Redesigning a minibinder for Chitinophaga TsaE

The surface this binder covered was a patch of helices and loops, with acidic side chains lying alongside hydrophobic ones. It belonged to the tRNA threonylcarbamoyladenosine biosynthesis protein TsaE from Chitinophaga, and the sequence used may represent one domain of that protein.

Target sequence: MEWTFSQEELSATAASFWQHYKGQHIFTLEGPMGAGKTTFVKALCAARGVEDATASPTFSIINEYAFSENGQQYSIYHLDLYRLKDEEEAIAAGVEDTLYREHAISFVEWPDIISDLLPPETVRLQLSVLPDKKRLLRVG

The starting minibinder, 86 residues long: SPRRTHTLMAETLRRHSAGELTAEEAAERNRNLMPPDLIPEANKEFMRLFRAFDAAGDDAEKKKQVVLAIRKVRRQVVFKMWAAEQ

Here is the predicted structure of the unmutated complex.
């Protein structure tokens, strides 16, 4: 599954993504620095109805956003593991417990150190920059 | 569900670490959360590890390593439950 999109198409791409993946709970998001991974996660949150789109501090490992759907409260967790050294640090920061919470969706940037914590349902996302400055989102 | 099992087993670990459950009570609680075909191997490991946590006494590094091992057994159970739902 792939999407090619410009900045103007970001919101529509996020909505289209959820049409295909709203039943999934754990996503890894890989791509070069500056590809727009955090911006894309914020667009995905907005597309689910998250209204509090405050900027996360650069030192936050786990950020939580809330939305309601069909009367049920949900959380989206954005995990940025760039500054962590290994799996033990991630566990100590609450990463494993976050990944397995009910009524929750997780997006994990820089997932390499937690490959053994990721359940089989994990969906791998790759975000790349095309020569025309558009983005390519690939699943798989 | 596998995520509910993970949550309830995480509670078992918290309660045992806090002194609220004996090793035997903790292992029994986790046994009751598993499908029967996983119980023989996983329950043996949970019992061993909860007892190892108690035996570590004041050794904080040893207790940390035992907790990581308990978390690993829990993940192995949950992954097998997920695989069985395919």
């Amino acid at each position: 599954m792939e999407w090619t999109f410009s900045q103007e198409e970001l919101s529509a791409t996020a909505a289209s993504f959820w049409q295909h993946y709203k039943g999934q709970h754990i996503f890894t998001l890989e791509g070069p620095m500056g590809a727009g991974k955090t911006t894309f996660v914020k667009a995905l949150c907005a597309a689910r109805g998250v209204e509090d789109a405050t900027a996360s501090p650069t030192f936050s490992i786990i950020n939580e956003y809330a939305f309601s759907e069909n009367g049920q409260q949900y959380s989206i967790y954005h995990l940025d593991l760039y500054r962590l050294k290994d799996e033990e640090e991630a566990i100590a920061a609450g990463v494993e417990d976050t990944l397995y919470r009910e009524h929750a969706i997780s997006f994990v940037e820089w997932p390499d150190i937690i490959s053994d914590l990721l359940p089989p349902e994990t969906v791998r996302l790759q975000l790349s920059v095309l020569p025309d400055k558009k983005r390519l989102l690939r699943v798989g | 569900s596998p995520r509910r099992t993970h949550t309830l087993m995480a509670e078992t670990l918290r309660r045992h670490s806090a002194g609220e459950l004996t090793a035997e009570e903790a292992a029994e609680r986790n046994r009751n959360l598993m499908p029967p075909d996983l119980i023989p191997e996983a329950n043996k490991e949970f019992m061993r590890l909860f007892r190892a946590f108690d035996a570590a006494g004041d050794d904080a590094e040893k207790k940390k390593q035992v907790v990581l091992a308990i978390r690993k057994v829990r993940r192995q159970v949950v992954f097998k439950m997920w695989a069985a739902e395919q």

The binder met the target with its first and fourth helices. From helix 1, Arg3, Arg4 and His6 faced the target's His25 and the stretch from Tyr100 to Ala104. From helix 4, Lys64, Leu68, Arg71, Arg74 and Arg75 lay along the target's Glu88, Ile91, Glu96 and Asp97, while Phe79 and Trp82 covered its loop from Leu118 to Glu121.

The structures and binding effects described here, however plausible, were all computed and never measured. Each design was made from the best design so far and compared with it. Mutated positions always belong to the binder.

Design 1. Thr7 to Tyr together with Phe79 to Pro was predicted to reduce affinity sharply. Thr7, in helix 1, had only grazed the target's Tyr100, while Phe79, in helix 4, had rested against its Leu118, Pro119 and Pro120. The mutant could not be placed on the target with confidence. Proline removes the aromatic ring and tends to break helices, which made it a natural suspect, but the pairing left the blame unsettled. Both mutations were dropped.

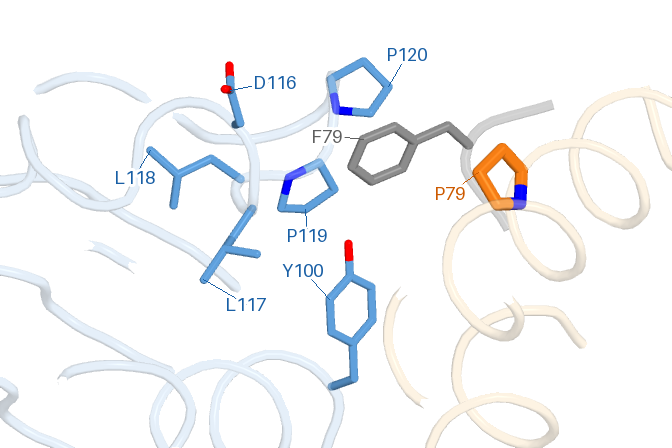
Phe79 to Pro near the target's Leu118, Pro119 and Pro120, with the old side chain in gray, the new one in orange and target residues in blue. In every panel, a dashed line is a polar contact in that particular model; a bond that most other predictions lack is treated as absent in the text.

Design 2. Given His6 to Phe, binding was expected to improve. The histidine in helix 1 had leaned on the target's Tyr100, and phenylalanine kept that contact while also reaching Glu96. Its slightly larger, less polar ring probably made a better cover for the tyrosine and the carbon stem of the glutamate. This became the best design so far.

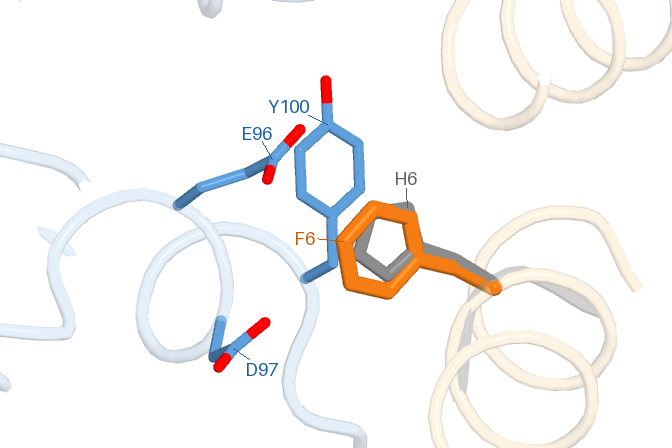
His6 to Phe beside the target's Glu96, Asp97 and Tyr100.

Design 3. For Phe79 to Trp, the prediction was stronger binding. The tryptophan still lay against the target's Leu118, Pro119 and Pro120, extended to Asp116, and hydrogen-bonded to Tyr100 where phenylalanine had simply touched it. An indole offers both a broad face and an NH donor, which seemed to suit a proline-rich loop next to a tyrosine. Nearby contacts shifted: the binder's Arg71 and Arg75 settled against the target's Glu96 and Tyr100, respectively, while its Leu68 slipped off Ile91. Trp79 was carried forward with Phe6.

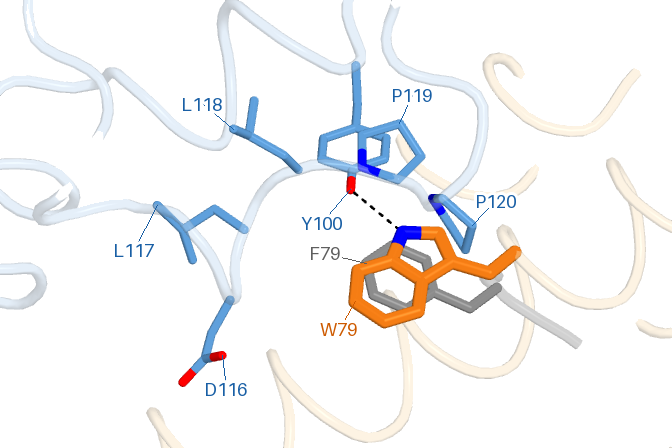
Phe79 to Trp among the target's Tyr100 and residues Asp116 to Pro120.

Design 4. As far as predicted binding went, Arg75 to Ile was highly detrimental. From helix 4, the arginine had lain across the target's Glu96, Tyr100 and Leu117, forming a salt bridge with Glu96 and a hydrogen bond to the backbone of Asp116. Isoleucine only brushed this site, and the binder's Arg71 also lost its salt bridge to the target's Asp97. A short, uncharged side chain apparently could replace neither the reach nor the polar tip, so Arg75 stayed.

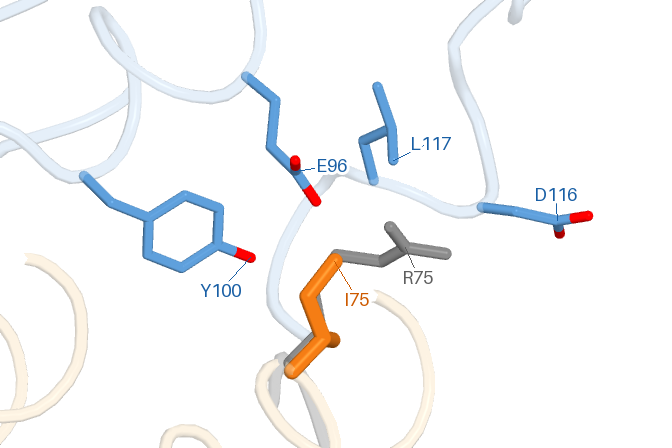
Arg75 to Ile near the target's Glu96, Tyr100, Asp116 and Leu117.

Design 5. Following Arg71 to Gln, the binder was predicted to hold the target much more weakly. One turn before Arg75, this arginine had rested on the target's Ile91 and formed salt bridges with Glu96 and Asp97. Glutamine, shorter and neutral, made only faint contact with Ile91 and Glu96. Leaving the acidic pair without this partner was the likely cost, and the mutation was discarded.

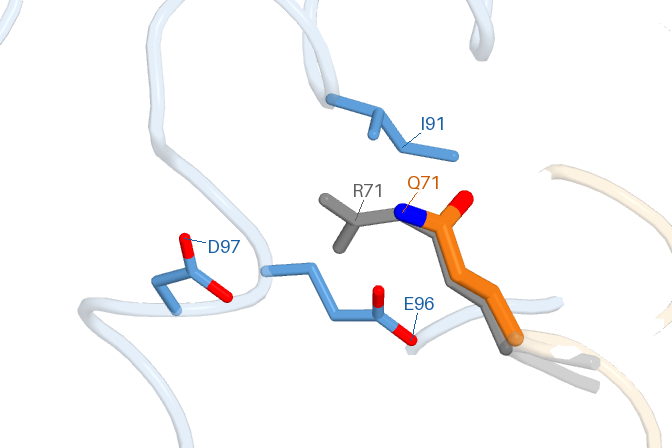
Arg71 to Gln facing the target's Ile91, Glu96 and Asp97.

Design 6. Trp79 to Tyr with Gln86 to Lys came out as strongly affinity-reducing in the prediction. The tyrosine kept the hydrogen bond to the target's Tyr100 and the contact with Leu118 to Pro120, and added hydrogen bonds to the backbone from Asp116 to Leu118. At the binder's C-terminus, Gln86 had grazed the target's Glu121, and lysine found no lasting partner. The binder's Arg75 also came away from Tyr100. These contacts did not explain so large a loss, and neither mutation could be singled out. Neither was kept.

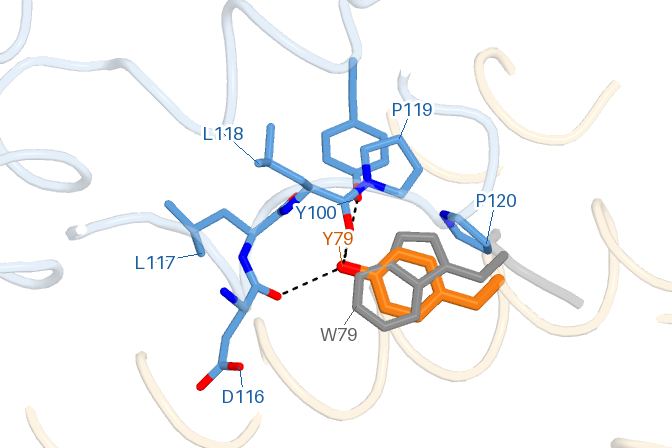
Trp79 to Tyr beside the target's Tyr100 and residues Asp116 to Pro120.

Design 7. With Arg4 to Lys, binding was expected to be essentially unaltered. Both side chains lay against the target's Glu102 from the start of helix 1. Either long, positively charged residue appeared adequate beside this loop glutamate. With nothing gained, Arg4 remained.

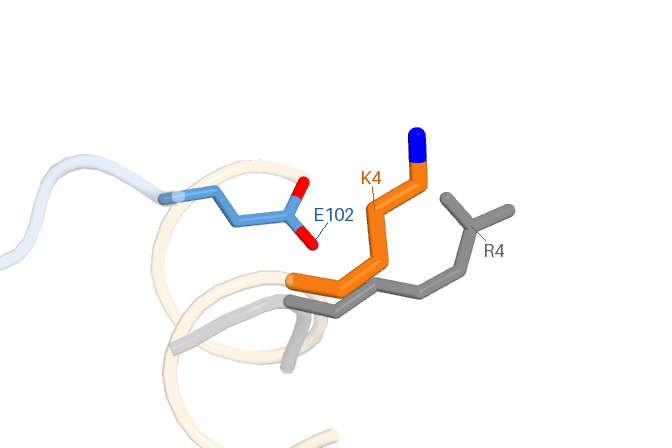
Arg4 to Lys next to the target's Glu102.

Design 8. The computed verdict on Ser17 to Val was no appreciable change in binding. This position lay farther along helix 1, and neither residue made steady contact with the target, which probably explained the indifference. The serine was retained.

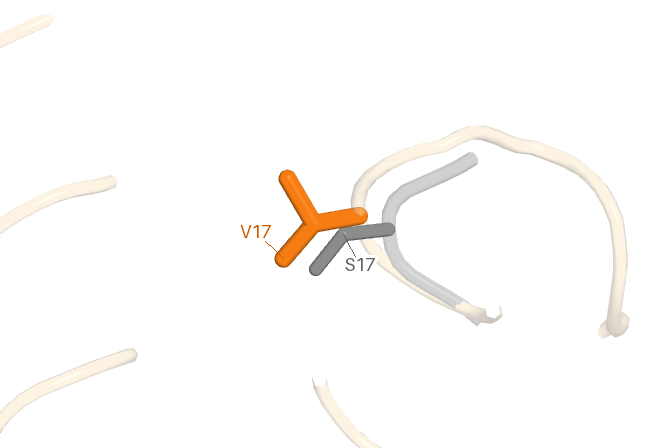
Ser17 to Val, with no target residue close enough to be drawn.

Design 9. For predicted binding, Phe6 to Leu was very damaging. Phenylalanine had covered the target's Glu96 and Tyr100, whereas the leucine mutant yielded no reliable bound arrangement. Since even the polar histidine had supported a complex, the site seemed to favor a flat ring over hydrophobicity alone. Phe6 stayed in the best design so far.

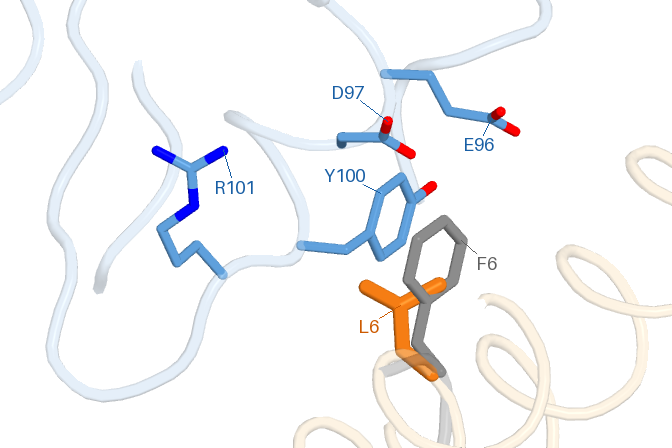
Phe6 to Leu, with the variant laid onto the earlier design's pose, near the target's Glu96, Asp97, Tyr100 and Arg101.

Design 10. After Phe6 to Tyr and Trp82 to Met, the binder was predicted to bind more strongly. Tyr6 kept the ring against the target's Glu96 and Tyr100 and added contact with Asp97, including a hydrogen bond. Near the end of helix 4, Met82 held on to the target's Tyr100 and Pro119 but gave up the tryptophan's contacts with His25 and Glu121. The binder's Trp79 settled against Tyr100, and its Arg74 lost a salt bridge to Glu96. The new hydroxyl was an attractive explanation, but the gain could be credited only to the pair. Both mutations were carried forward.

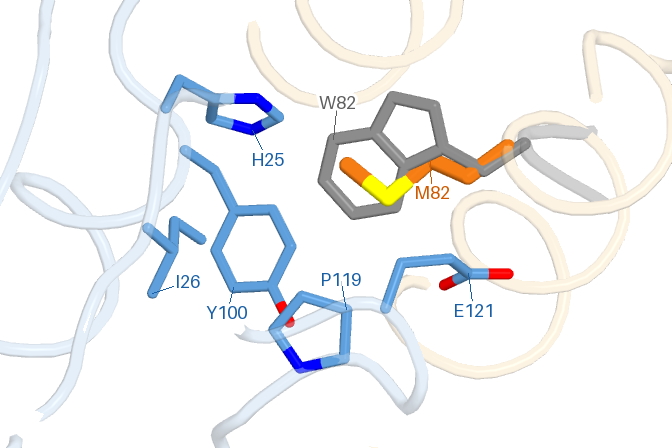
Trp82 to Met among the target's His25, Tyr100, Pro119 and Glu121.

Design 11. Arg74 to Leu was classed as affinity-reducing by the prediction. By now this helix 4 arginine only skimmed the target's Glu96 and Asp97, and leucine made no steady contact at all. Direct contacts explained little here, though a positive charge near the acidic pair may have helped even without a persistent salt bridge. Arg74 was retained.

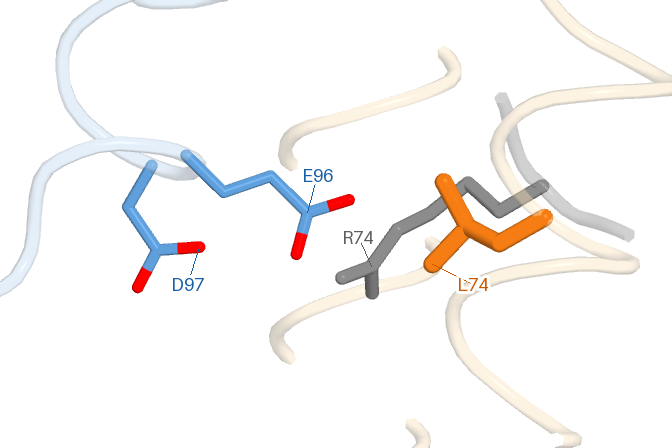
Arg74 to Leu near the target's Glu96 and Asp97.

Design 12. Given Arg75 to Gly, binding was expected to be greatly diminished. The mutation removed the side chain that had linked the target's Glu96 to the backbone of Asp116 across Tyr100 and Leu117, and no dependable complex emerged. Glycine may also have loosened helix 4, although the isoleucine result suggested that losing the arginine was costly in itself. The mutation was dropped.

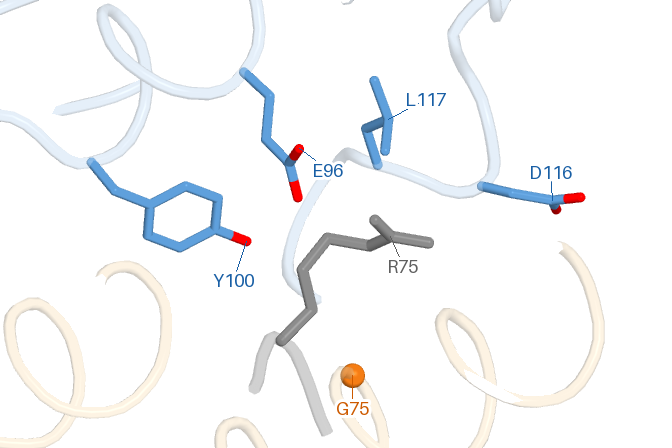
Arg75 to Gly beside the target's Glu96, Tyr100, Asp116 and Leu117.

Design 13. For Arg3 to Asn, the prediction was binding on a par with the best design so far. At the start of helix 1, arginine had touched the target's His25, Tyr100 and Glu102 and hydrogen-bonded to the backbone of Arg101 and Ala104. Asparagine lost His25 and Ala104 but kept the rest. The arginine's extra reach and charge seemed to add little, though with no gain from the swap it stayed.

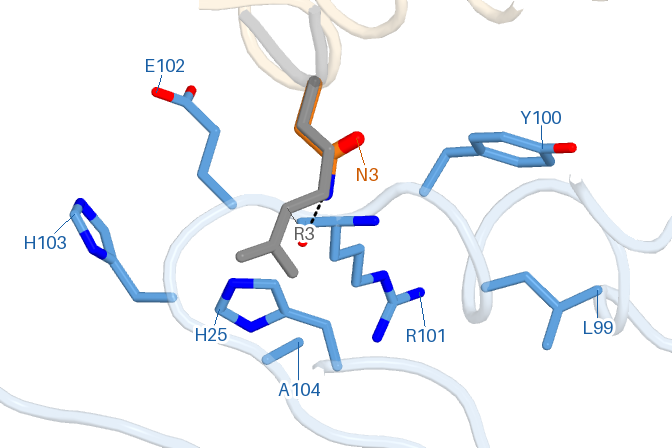
Arg3 to Asn near the target's His25 and residues Leu99 to Ala104.

Design 14. As far as modelled binding went, Gln65 to Arg was neutral. The glutamine, in helix 4, had just brushed the target's Glu88, and arginine formed no lasting contact despite its complementary charge. Elsewhere, the binder's Tyr6 picked up a hydrogen bond to the target's Glu96, with no evident benefit. Position 65 was probably too peripheral to matter, and it remained glutamine.

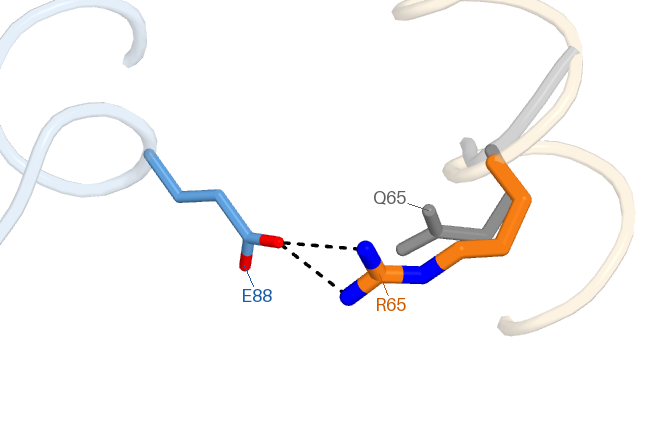
Gln65 to Arg near the target's Glu88.

Design 15. Following Arg3 to Tyr, the binder was predicted to bind about as strongly as before. Tyrosine lay against the target's His25, Tyr100 and Glu102 but made neither of the arginine's backbone hydrogen bonds. The binder's Tyr6 again gained a hydrogen bond to Glu96, while easing away from Asp97. Together with the asparagine result, this suggested a tolerant position whose hydrogen bonds were dispensable. Arg3 was left in place.

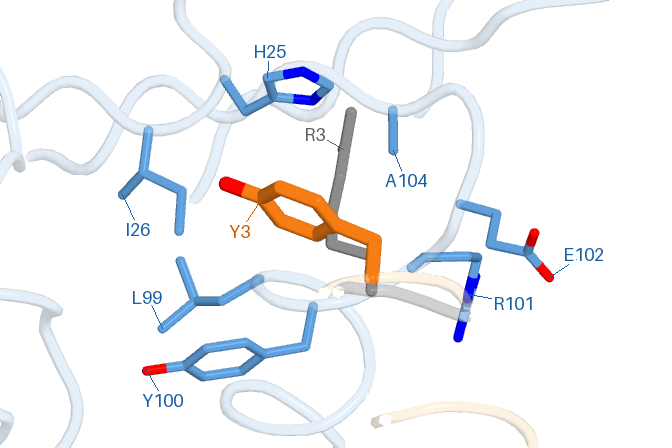
Arg3 to Tyr among the target's His25, Tyr100, Arg101, Glu102 and Ala104.

Design 16. Tyr6 to Asn was predicted to lower affinity. Asparagine still touched the target's Tyr100 but lost the contacts with Glu96 and Asp97, including the hydrogen bond, and the binder's Arg75 lay less snugly against Glu96. A small amide apparently could not span the site as a ring did, although the contacts did not show why this loss was milder than leucine's. Tyr6 stayed.

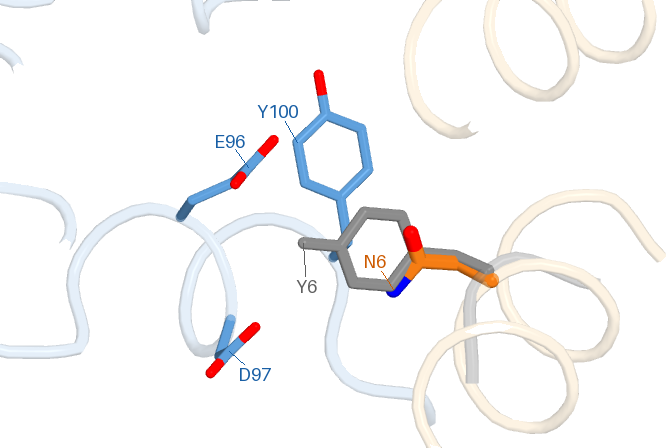
Tyr6 to Asn beside the target's Glu96, Asp97 and Tyr100.

Design 17. With Arg4 to Tyr and Arg75 to Lys, much weaker binding was expected. Tyr4 still touched the target's Glu102 but could not keep the salt bridge that Arg4 was making in the best design so far. Lys75 retained the contact with Leu117 and the hydrogen bond to the Asp116 backbone, yet lost Tyr100 and Glu96, salt bridge included. Lysine may have been unable to bridge both sides as arginine's broad guanidinium group did, but either mutation could have contributed. Both were discarded.

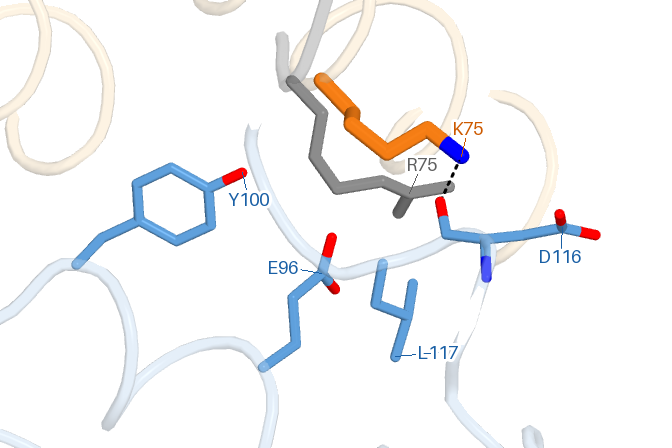
Arg75 to Lys near the target's Glu96, Tyr100, Asp116 and Leu117.

Design 18. The computed verdict on Thr7 to Met with Arg71 to Lys was greatly weakened binding. Thr7 had lightly touched the target's Tyr100 and Glu102, and methionine made no steady contact. Lys71 only grazed Ile91 and Glu96 and, despite its charge, lost the salt bridges to Glu96 and Asp97. The resemblance to the glutamine mutant pointed to a need for arginine's length and forked tip, though a share for Met7 could not be excluded. Neither mutation was kept.

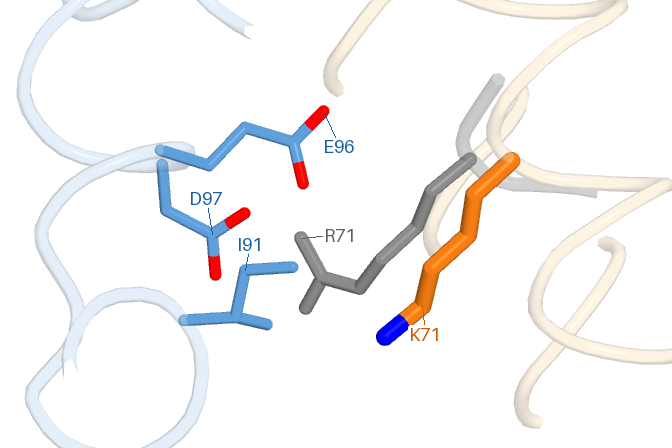
Arg71 to Lys facing the target's Ile91, Glu96 and Asp97.

Design 19. For predicted binding, Trp79 to Ser was detrimental. Tryptophan had covered the target's Tyr100 and the whole stretch from Asp116 to Pro120, whereas serine reached only Pro120 and lost the hydrogen bond to Tyr100. The binder's Met82 gained contact with Pro120 and its Arg3 changed partners, but this apparently did not make up for the uncovered surface. Trp79 was retained.

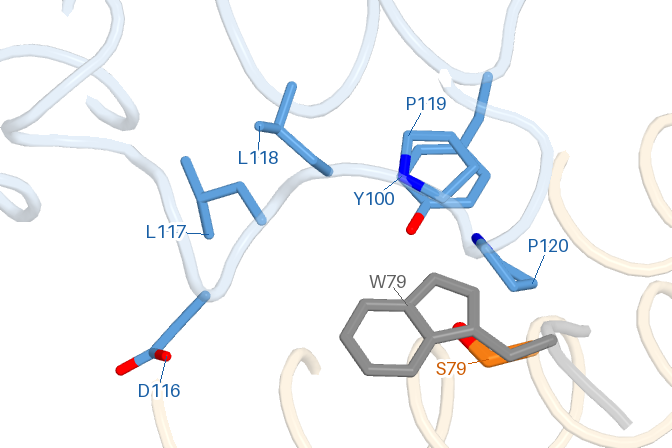
Trp79 to Ser beside the target's Tyr100 and residues Asp116 to Pro120.

The best design overall was Design 10, which differed from the start by His6 to Tyr, Phe79 to Trp and Trp82 to Met. It was predicted to bind far better than the starting design, with a confidently modelled interface.

Final sequence: SPRRTYTLMAETLRRHSAGELTAEEAAERNRNLMPPDLIPEANKEFMRLFRAFDAAGDDAEKKKQVVLAIRKVRRQVVWKMMAAEQ

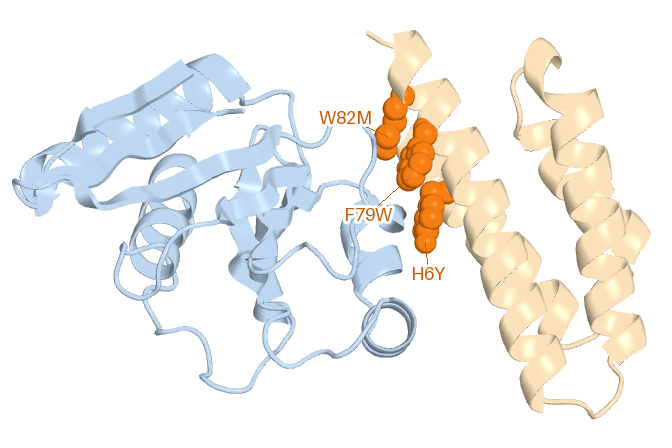
The whole final complex, with the target in pale blue, the binder in pale orange and the side chains that differ from the start as orange spheres.

Against this target, the predictions favored a binder that engaged the acidic pair Glu96 and Asp97 while surrounding Tyr100. Binder positions 6, 71, 75 and 79 appeared to carry the interface. Positions 71 and 75 did best with arginine, one reaching both acids and the other linking Glu96 to the backbone of Asp116. Position 6 favored an aromatic ring, with tyrosine also able to bond to Asp97, and position 79 favored tryptophan, spread over the proline-rich loop and bonded to Tyr100. Arginine at 74 gave support, and methionine at 82 served well in company with Tyr6. The binder's Lys64, Leu68 and Val78 also touched the target but were never varied.

Positions 3, 17 and 65 tolerated the substitutions tried, as position 4 did lysine. The predictions argued against leucine or asparagine at 6, serine at 79, and uncharged replacements at 71, 74 or 75. They also gave no support for lysine at 71 or 75, or for proline or tyrosine at 79, although each of these was seen only alongside a second mutation.